# Substitutions in a minibinder against a Lachnospiraceae CBS domain-containing protein

The target was a CBS domain-containing protein from Lachnospiraceae.

Target sequence: MNILFFMTPKCDVAYVEEEDSLRNTLEKMEYHRYSSIPVLTKDGKFAGTLTEGDLLWEIKNQLKLDLREAEKIMVKDIPMCKHYEAVDINSSMESLVHRAVTQNFVPVVDDLGHFIGMVKRREIMNYLYRHADFQNFGHSDIMAFPVEDSSLTG

Starting binder: MSERERERERERERRRAILLPKAMALAKKALEAREDGGGAVSPEYEAAKQEAFRIALELIRSN

The two are predicted to dock like this:
Amino acid sequence: MNILFFMTPKCDVAYVEEEDSLRNTLEKMEYHRYSSIPVLTKDGKFAGTLTEGDLLWEIKNQLKLDLREAEKIMVKDIPMCKHYEAVDINSSMESLVHRAVTQNFVPVVDDLGHFIGMVKRREIMNYLYRHADFQNFGHSDIMAFPVEDSSLTG
Amino acid sequence: MSERERERERERERRRAILLPKAMALAKKALEAREDGGGAVSPEYEAAKQEAFRIALELIRSN
């Protein structure tokens, strides 16, 4: 099984960089309807993931009066949950499924940590659905729900 | 700095003093609604989140 068949390549992924502003991040997540967004270094390495929860916590806990410089708040200044784990292109479907339990996408990196794409949870579920043998269990008894067509959700 | 610039700065500070606590409260409400819903997206979560983000963007853009 080749992960590249399920992967959304980097050129088709909306992401932010560590020095991008909070404003740009909020706008990008709203435009693409992402609940989480990959964070890259300037050099294109995977650096983490920002979620709607991280942004809500930042807003909730913003107590400093110096928000006059708010447009200069950078992604790297926001506490991130770094529990999104990446895989490489040689990873198994089992590895993808394992990460998809807690991650709405799985980052894909090369040997040096550069971000080359991501696999959406929806794509993993679609693969499992298409390749599951449902003939032994009847037709609609086992799994009969539509998979939502949408952006990254958390 | 001109007197007009100082007045504009004071006006921004007053507006910020009103809006920032509102955005913080809405973000707290959204986080609580998400926790109470067991991870499911609810209308309460979406409404509070959208308004918190809108106000945060307004504050950032008005600087």

All structures and changes in binding were predicted, not measured.

## K49->S + A56->S

Under K49->S + A56->S, the predicted interface became far weaker than in the starting design, the first template. Binder K49 had formed a salt bridge with target E52 and lain against target L56, while binder A56 met target I59. The variant could not be placed reliably. Serine cannot replace the bridge and adds polarity beside I59, so either substitution could have been responsible.

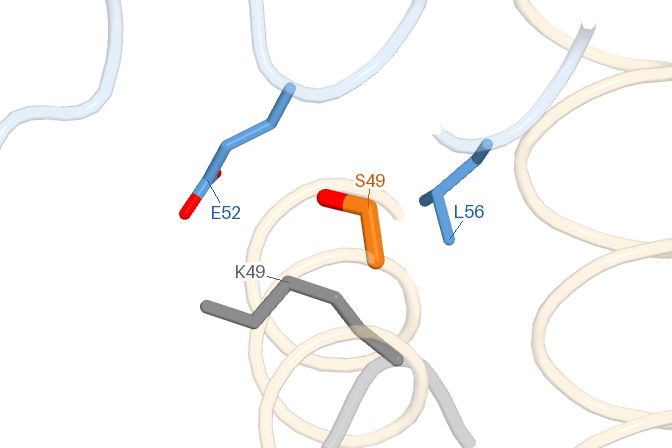
K49->S beside target E52 and L56, with the old side chain gray, the new one orange and target residues blue. Here and below, any dashes link polar atoms that lie close in one sampled model; only those that persist from model to model count as bonds in the text.

## R34->V + N63->Q

The binding outlook for R34->V + N63->Q was strongly negative in the prediction. Binder R34 had only grazed target G53, but N63, at the binder's C-terminus, had hydrogen-bonded to the backbone of target L67 and R68. No dependable complex emerged. Glutamine's extra methylene may have misplaced the amide, though valine could also have contributed.

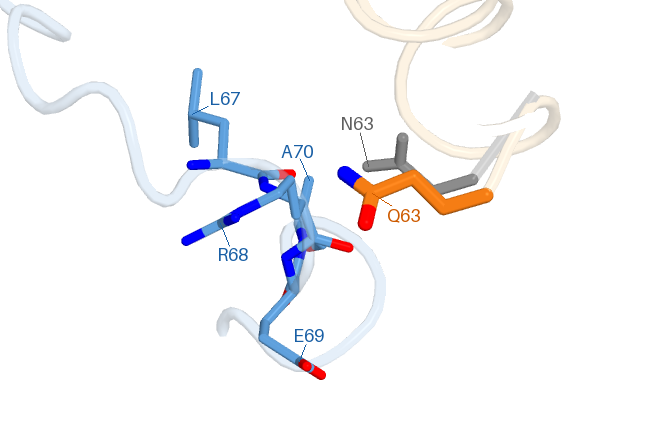
N63->Q laid onto the template's pose, near target L67, R68, E69 and A70.

## L31->F

With L31->F, the target was predicted to be held much more weakly. On the binder's first helix, L31 had nestled against target L56, W57 and K60. The variant's position was uncertain, suggesting that this site could not accommodate a rigid ring in place of leucine.

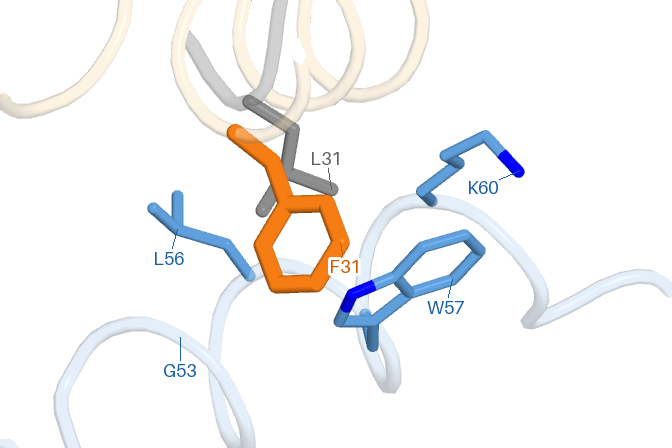
L31->F laid onto the template's pose, near target G53, L56, W57 and K60.

## K28->E + D36->A

When K28->E + D36->A was introduced, predicted binding improved, and this variant became the template. Binder residue 28 lay against target K60 before and after, so glutamate plausibly relieved repulsion between lysines. Binder loop residue 36 made no lasting contact in either form. On the second helix, binder L57 gained contact with target E30, and binder R61 formed a salt bridge to it. The substitutions' individual shares were not resolved.

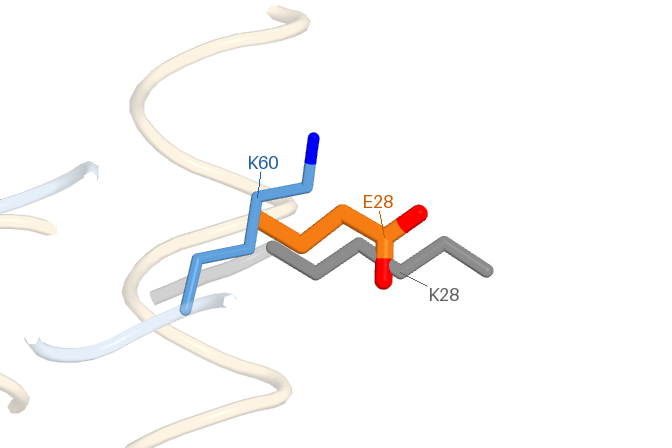
K28->E beside target K60.

## E28->Y

Predicted binding strength for E28->Y was lower than for the template. Tyrosine still touched target K60 but offered no complementary charge, which may explain the decline. The more distant contacts of binder L57 and R61 with target E30 also disappeared.

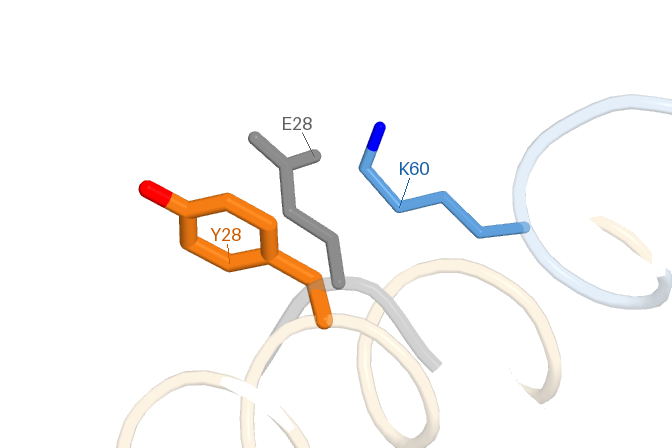
E28->Y beside target K60.

## A23->L + K49->M

Putting A23->L + K49->M into the binder made predicted affinity fall sharply, leaving no trustworthy complex. Binder A23 had merely brushed target I59. Methionine at 49 could mimic lysine's aliphatic stem but not its salt bridge to target E52. That loss was a plausible cause, although this pair could not exclude the larger residue at 23.

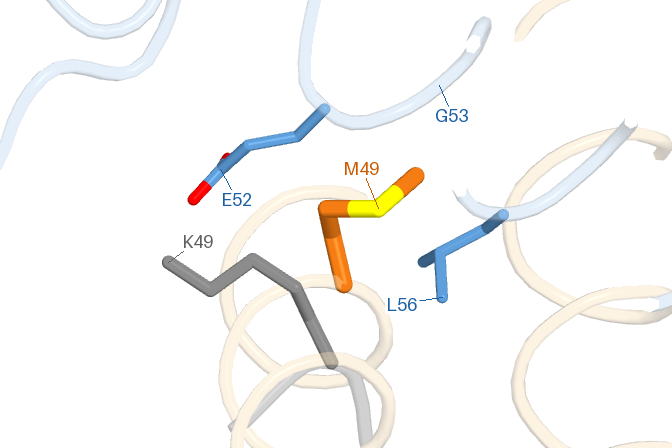
K49->M near target E52, G53 and L56.

## K49->N + R61->K

Under K49->N + R61->K, the modelled interface became far weaker. Binder K49 had paired with target E52, and binder R61 with target E27 and E30. The variant found no convincing placement. Asparagine is short and neutral, and lysine lacks arginine's broad guanidinium group, so both acidic sites may have been served less well.

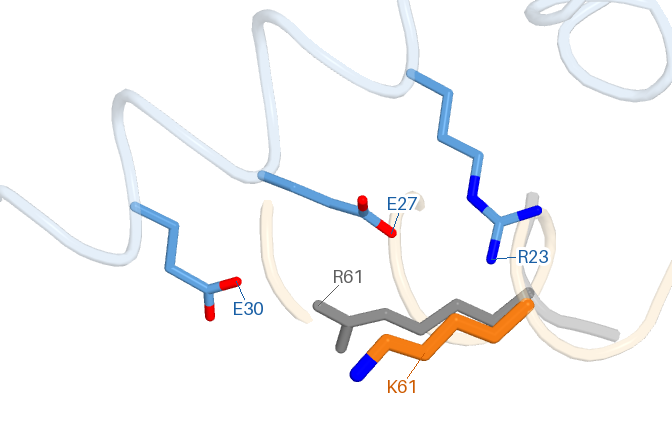
R61->K laid onto the template's pose, near target R23, E27 and E30.

## A30->S

For A30->S, the computed binding outlook was strongly negative. The methyl group of binder A30 had rested on target L56, and with serine the arrangement became uncertain. A hydroxyl probably suited that hydrophobic surface poorly, and serine also favors a helix less than alanine does.

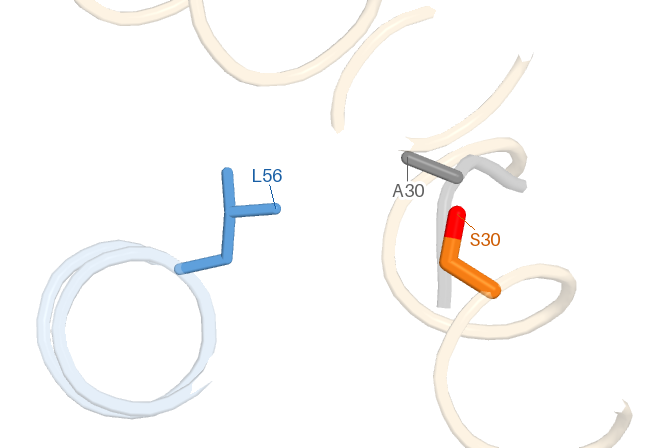
A30->S beside target L56.

## E28->W

With E28->W, the predicted hold on the target was much weaker, and no reliable complex formed. Like tyrosine, tryptophan removed the negative charge next to target K60. Its greater bulk may explain why it fared worse still.

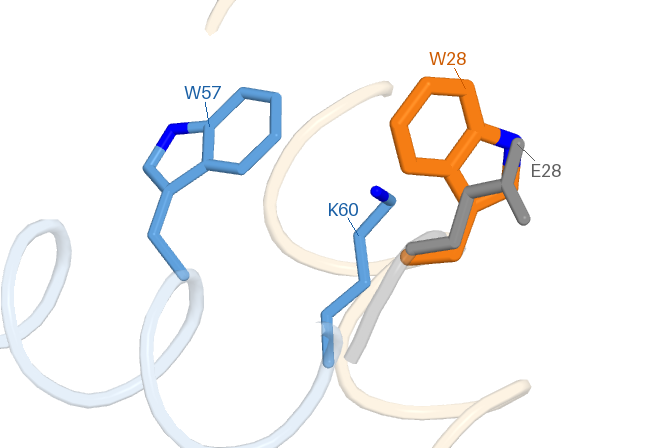
E28->W near target W57 and K60.

## A27->I

Introducing A27->I improved predicted binding, and the substitution was carried forward. Binder A27 had faced target L56, I59 and K60; isoleucine engaged I59 and K60, presumably filling the space more fully. The interface shifted around it. Binder L20 reached target D66 and binder A23 reached target L63, while binder E28 and L31 drew away from K60 and binder A30 from L56.

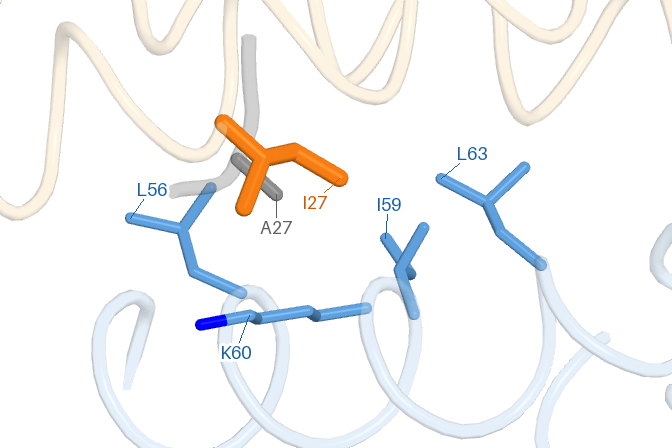
A27->I among target L56, I59, K60 and L63.

## Y45->H + K49->Y

The Y45->H + K49->Y variant was predicted to bind far less strongly than the template. Binder Y45 and K49 had both covered target L56, with K49 also bridging to target E52. The variant had no well-defined position. Again the charge at 49 was gone, but the smaller, more polar ring at 45 may also have cost something.

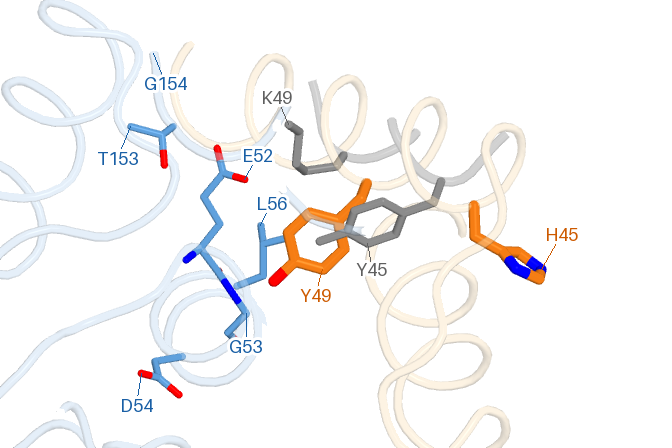
K49->Y and Y45->H near target E52, G53, D54, L56, T153 and G154.

## A23->L

With A23->L alone, predicted affinity rose, giving a new template. Binder residue 23 touched target L63 before and after, and leucine probably buried more of it. Binder Y45 also gained a hydrogen bond to target E52, while binder R34 came close to the like-charged target K82. This cast suspicion on K49->M in the earlier pair, although the template had since acquired I27.

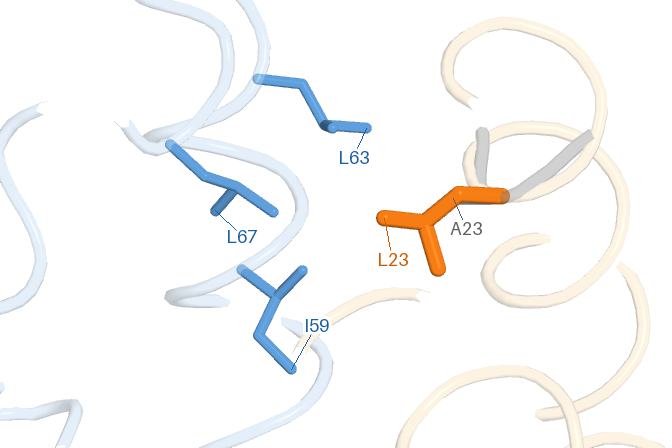
A23->L near target I59, L63 and L67.

## I27->A + E28->K

Under I27->A + E28->K, the predicted interface became far weaker and could not be modelled reliably. In this template, binder I27 contacted target L56, I59 and K60, while binder E28 only skimmed K60. Restoring the starting residues presumably combined poorer hydrophobic filling with repulsion from K60.

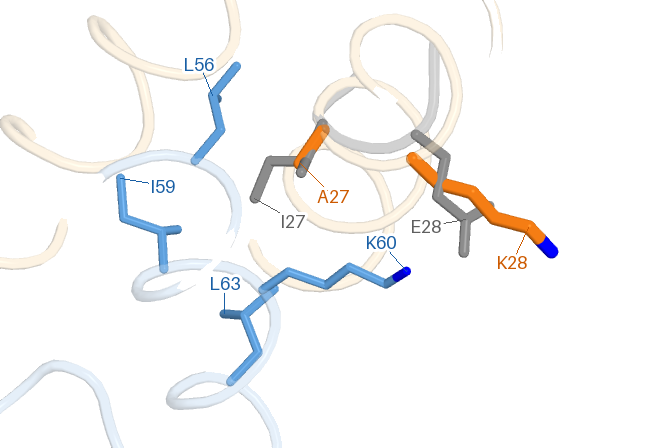
I27->A and E28->K near target L56, I59, K60 and L63.

## R34->L + V41->D

The predicted outlook for R34->L + V41->D was positive, and both substitutions joined the template. Neither new residue made a persistent target contact, nor had V41 in the binder's loop. However, leucine removed the positive charge near target K82, and binder E28 now formed a salt bridge with target K60. Relief of repulsion was a reasonable explanation, though neither substitution was tested alone.

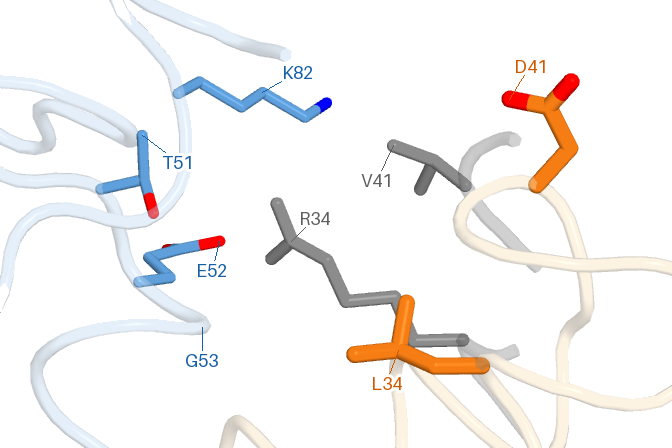
R34->L and V41->D with target T51, E52, G53 and K82.

## E28->A + L31->R

With E28->A + L31->R, the target was expected to be held much more weakly. Alanine gave up the salt bridge to target K60. Arginine kept leucine's contact with target W57 but lost target L56 and brought a positive charge near K60, probably turning attraction into repulsion. Elsewhere, binder R16 and L20 left target D66, and new contacts, including binder A52 with target L56, did not compensate.

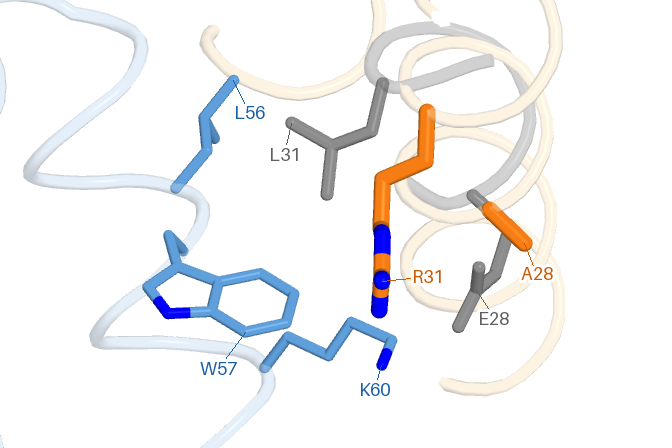
L31->R and E28->A near target L56, W57 and K60.

## Y45->F + E46->N

When Y45->F + E46->N entered the template, predicted binding improved, and both were kept. Binder Y45 had by then only skirted target E52, G53 and L56, whereas phenylalanine settled against L56, perhaps helped by losing the hydroxyl. Binder residue 46 made no steady contact either way, though an indirect effect remained possible. The gain came despite losing the bridge from binder E28 to target K60 and the contact of binder K49 with L56.

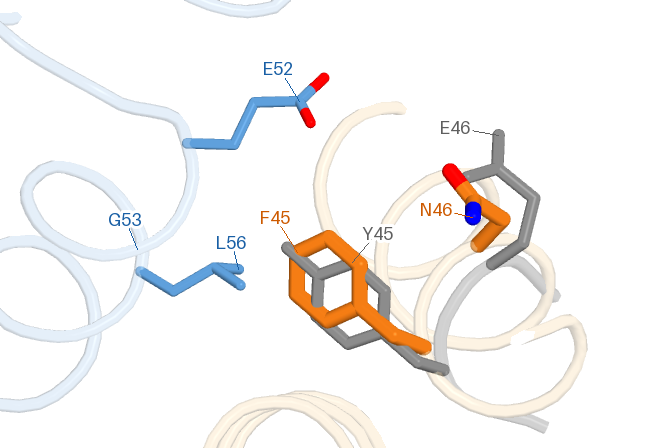
Y45->F and E46->N with target E52, G53 and L56.

## E35->L + F53->N

Predicted binding for E35->L + F53->N was far below the template's, with no credible placement. Binder E35 had lain at the fringe of target W57, whereas binder F53 sat among target L26, E52, L55, L56 and I59. Putting a small polar amide in that largely hydrophobic pocket was the likelier cause.

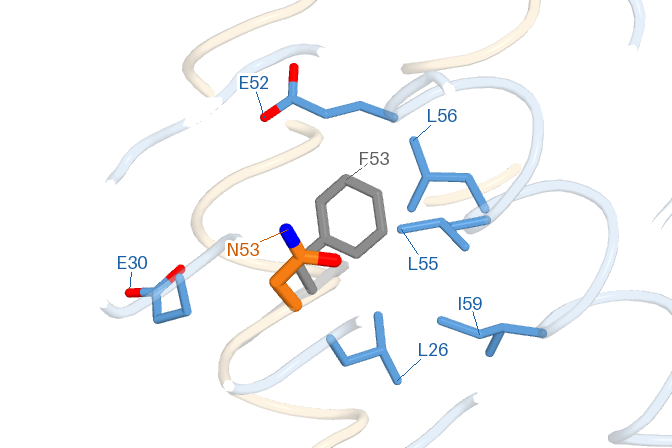
F53->N among target L26, E30, E52, L55, L56 and I59.

## L23->H + F45->E

Putting L23->H + F45->E into the binder lowered predicted affinity greatly and left the complex uncertain. Binder L23 had covered target L63, and binder F45 target L56. Both substitutions made hydrophobic contacts more polar, and glutamate may additionally have been repelled by target E52.

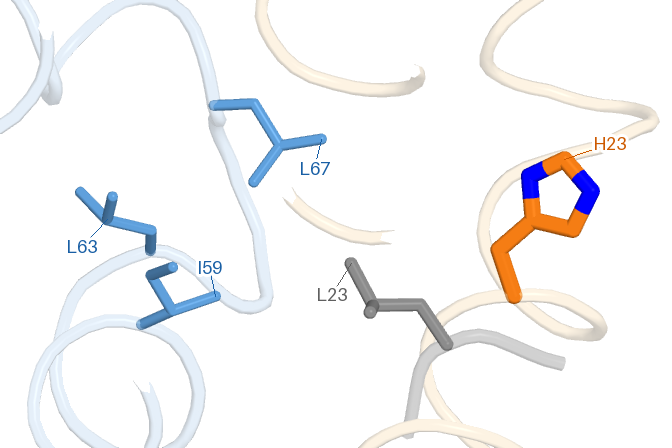
L23->H near target I59, L63 and L67.

## R61->K

Under R61->K alone, the predicted interface became weaker. Binder R61 had bridged target E27 and E30 despite lying near target R23; lysine retained only the E27 bridge. Binder N63 also lost contact with target R68, while binder K49 regained target L56. Arginine's wider charged group seemed better able to span both glutamates.

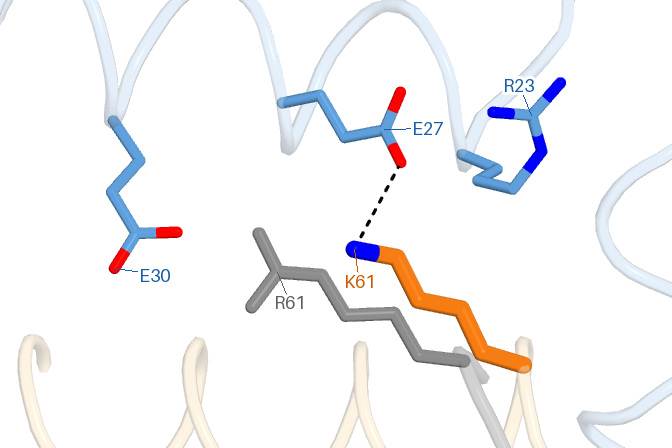
R61->K near target R23, E27 and E30.

## The final design

The best design was the template carrying A23->L + A27->I + K28->E + R34->L + D36->A + V41->D + Y45->F + E46->N. It was predicted to bind far better than the start, with a confidently modelled interface.

Final binder: MSERERERERERERRRAILLPKLMALIEKALEALEAGGGADSPEFNAAKQEAFRIALELIRSN

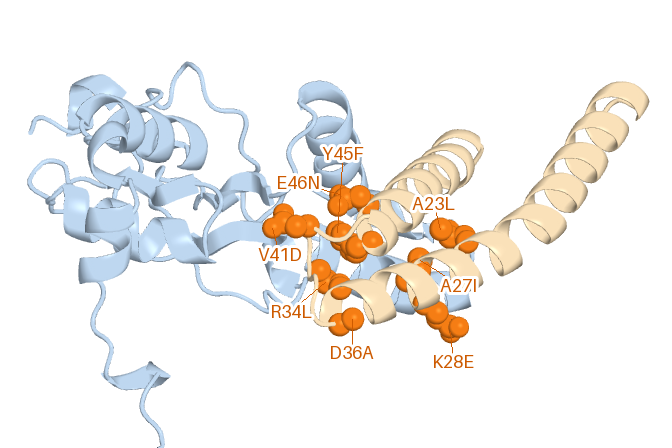
The final complex, with the target pale blue, the binder pale orange and side chains that differ from the start as orange spheres.

## What the target wants

The predictions favored hydrophobic coverage of target L26, L55, L56, W57, I59 and L63. On the binder's first helix, that meant leucine at 23 and 31, isoleucine at 27 and alanine at 30. On the second, it meant phenylalanine at 45 and 53 and alanine at 56, though these were varied only in pairs.

Around that surface, the predictions favored complementary charges on the binder: K49 for target E52, R61 for target E27 and E30, and E28 near target K60. Every variant replacing K49 fared much worse, although each carried another substitution. Binder N63, hydrogen-bonded to the backbone of target L67, also seemed worth retaining.

The predictions disfavored aromatic rings at binder positions 28 and 31, serine at 30 and lysine at 61. Less directly, they argued against polar replacements on the hydrophobic face and positive charges near target K60 or K82.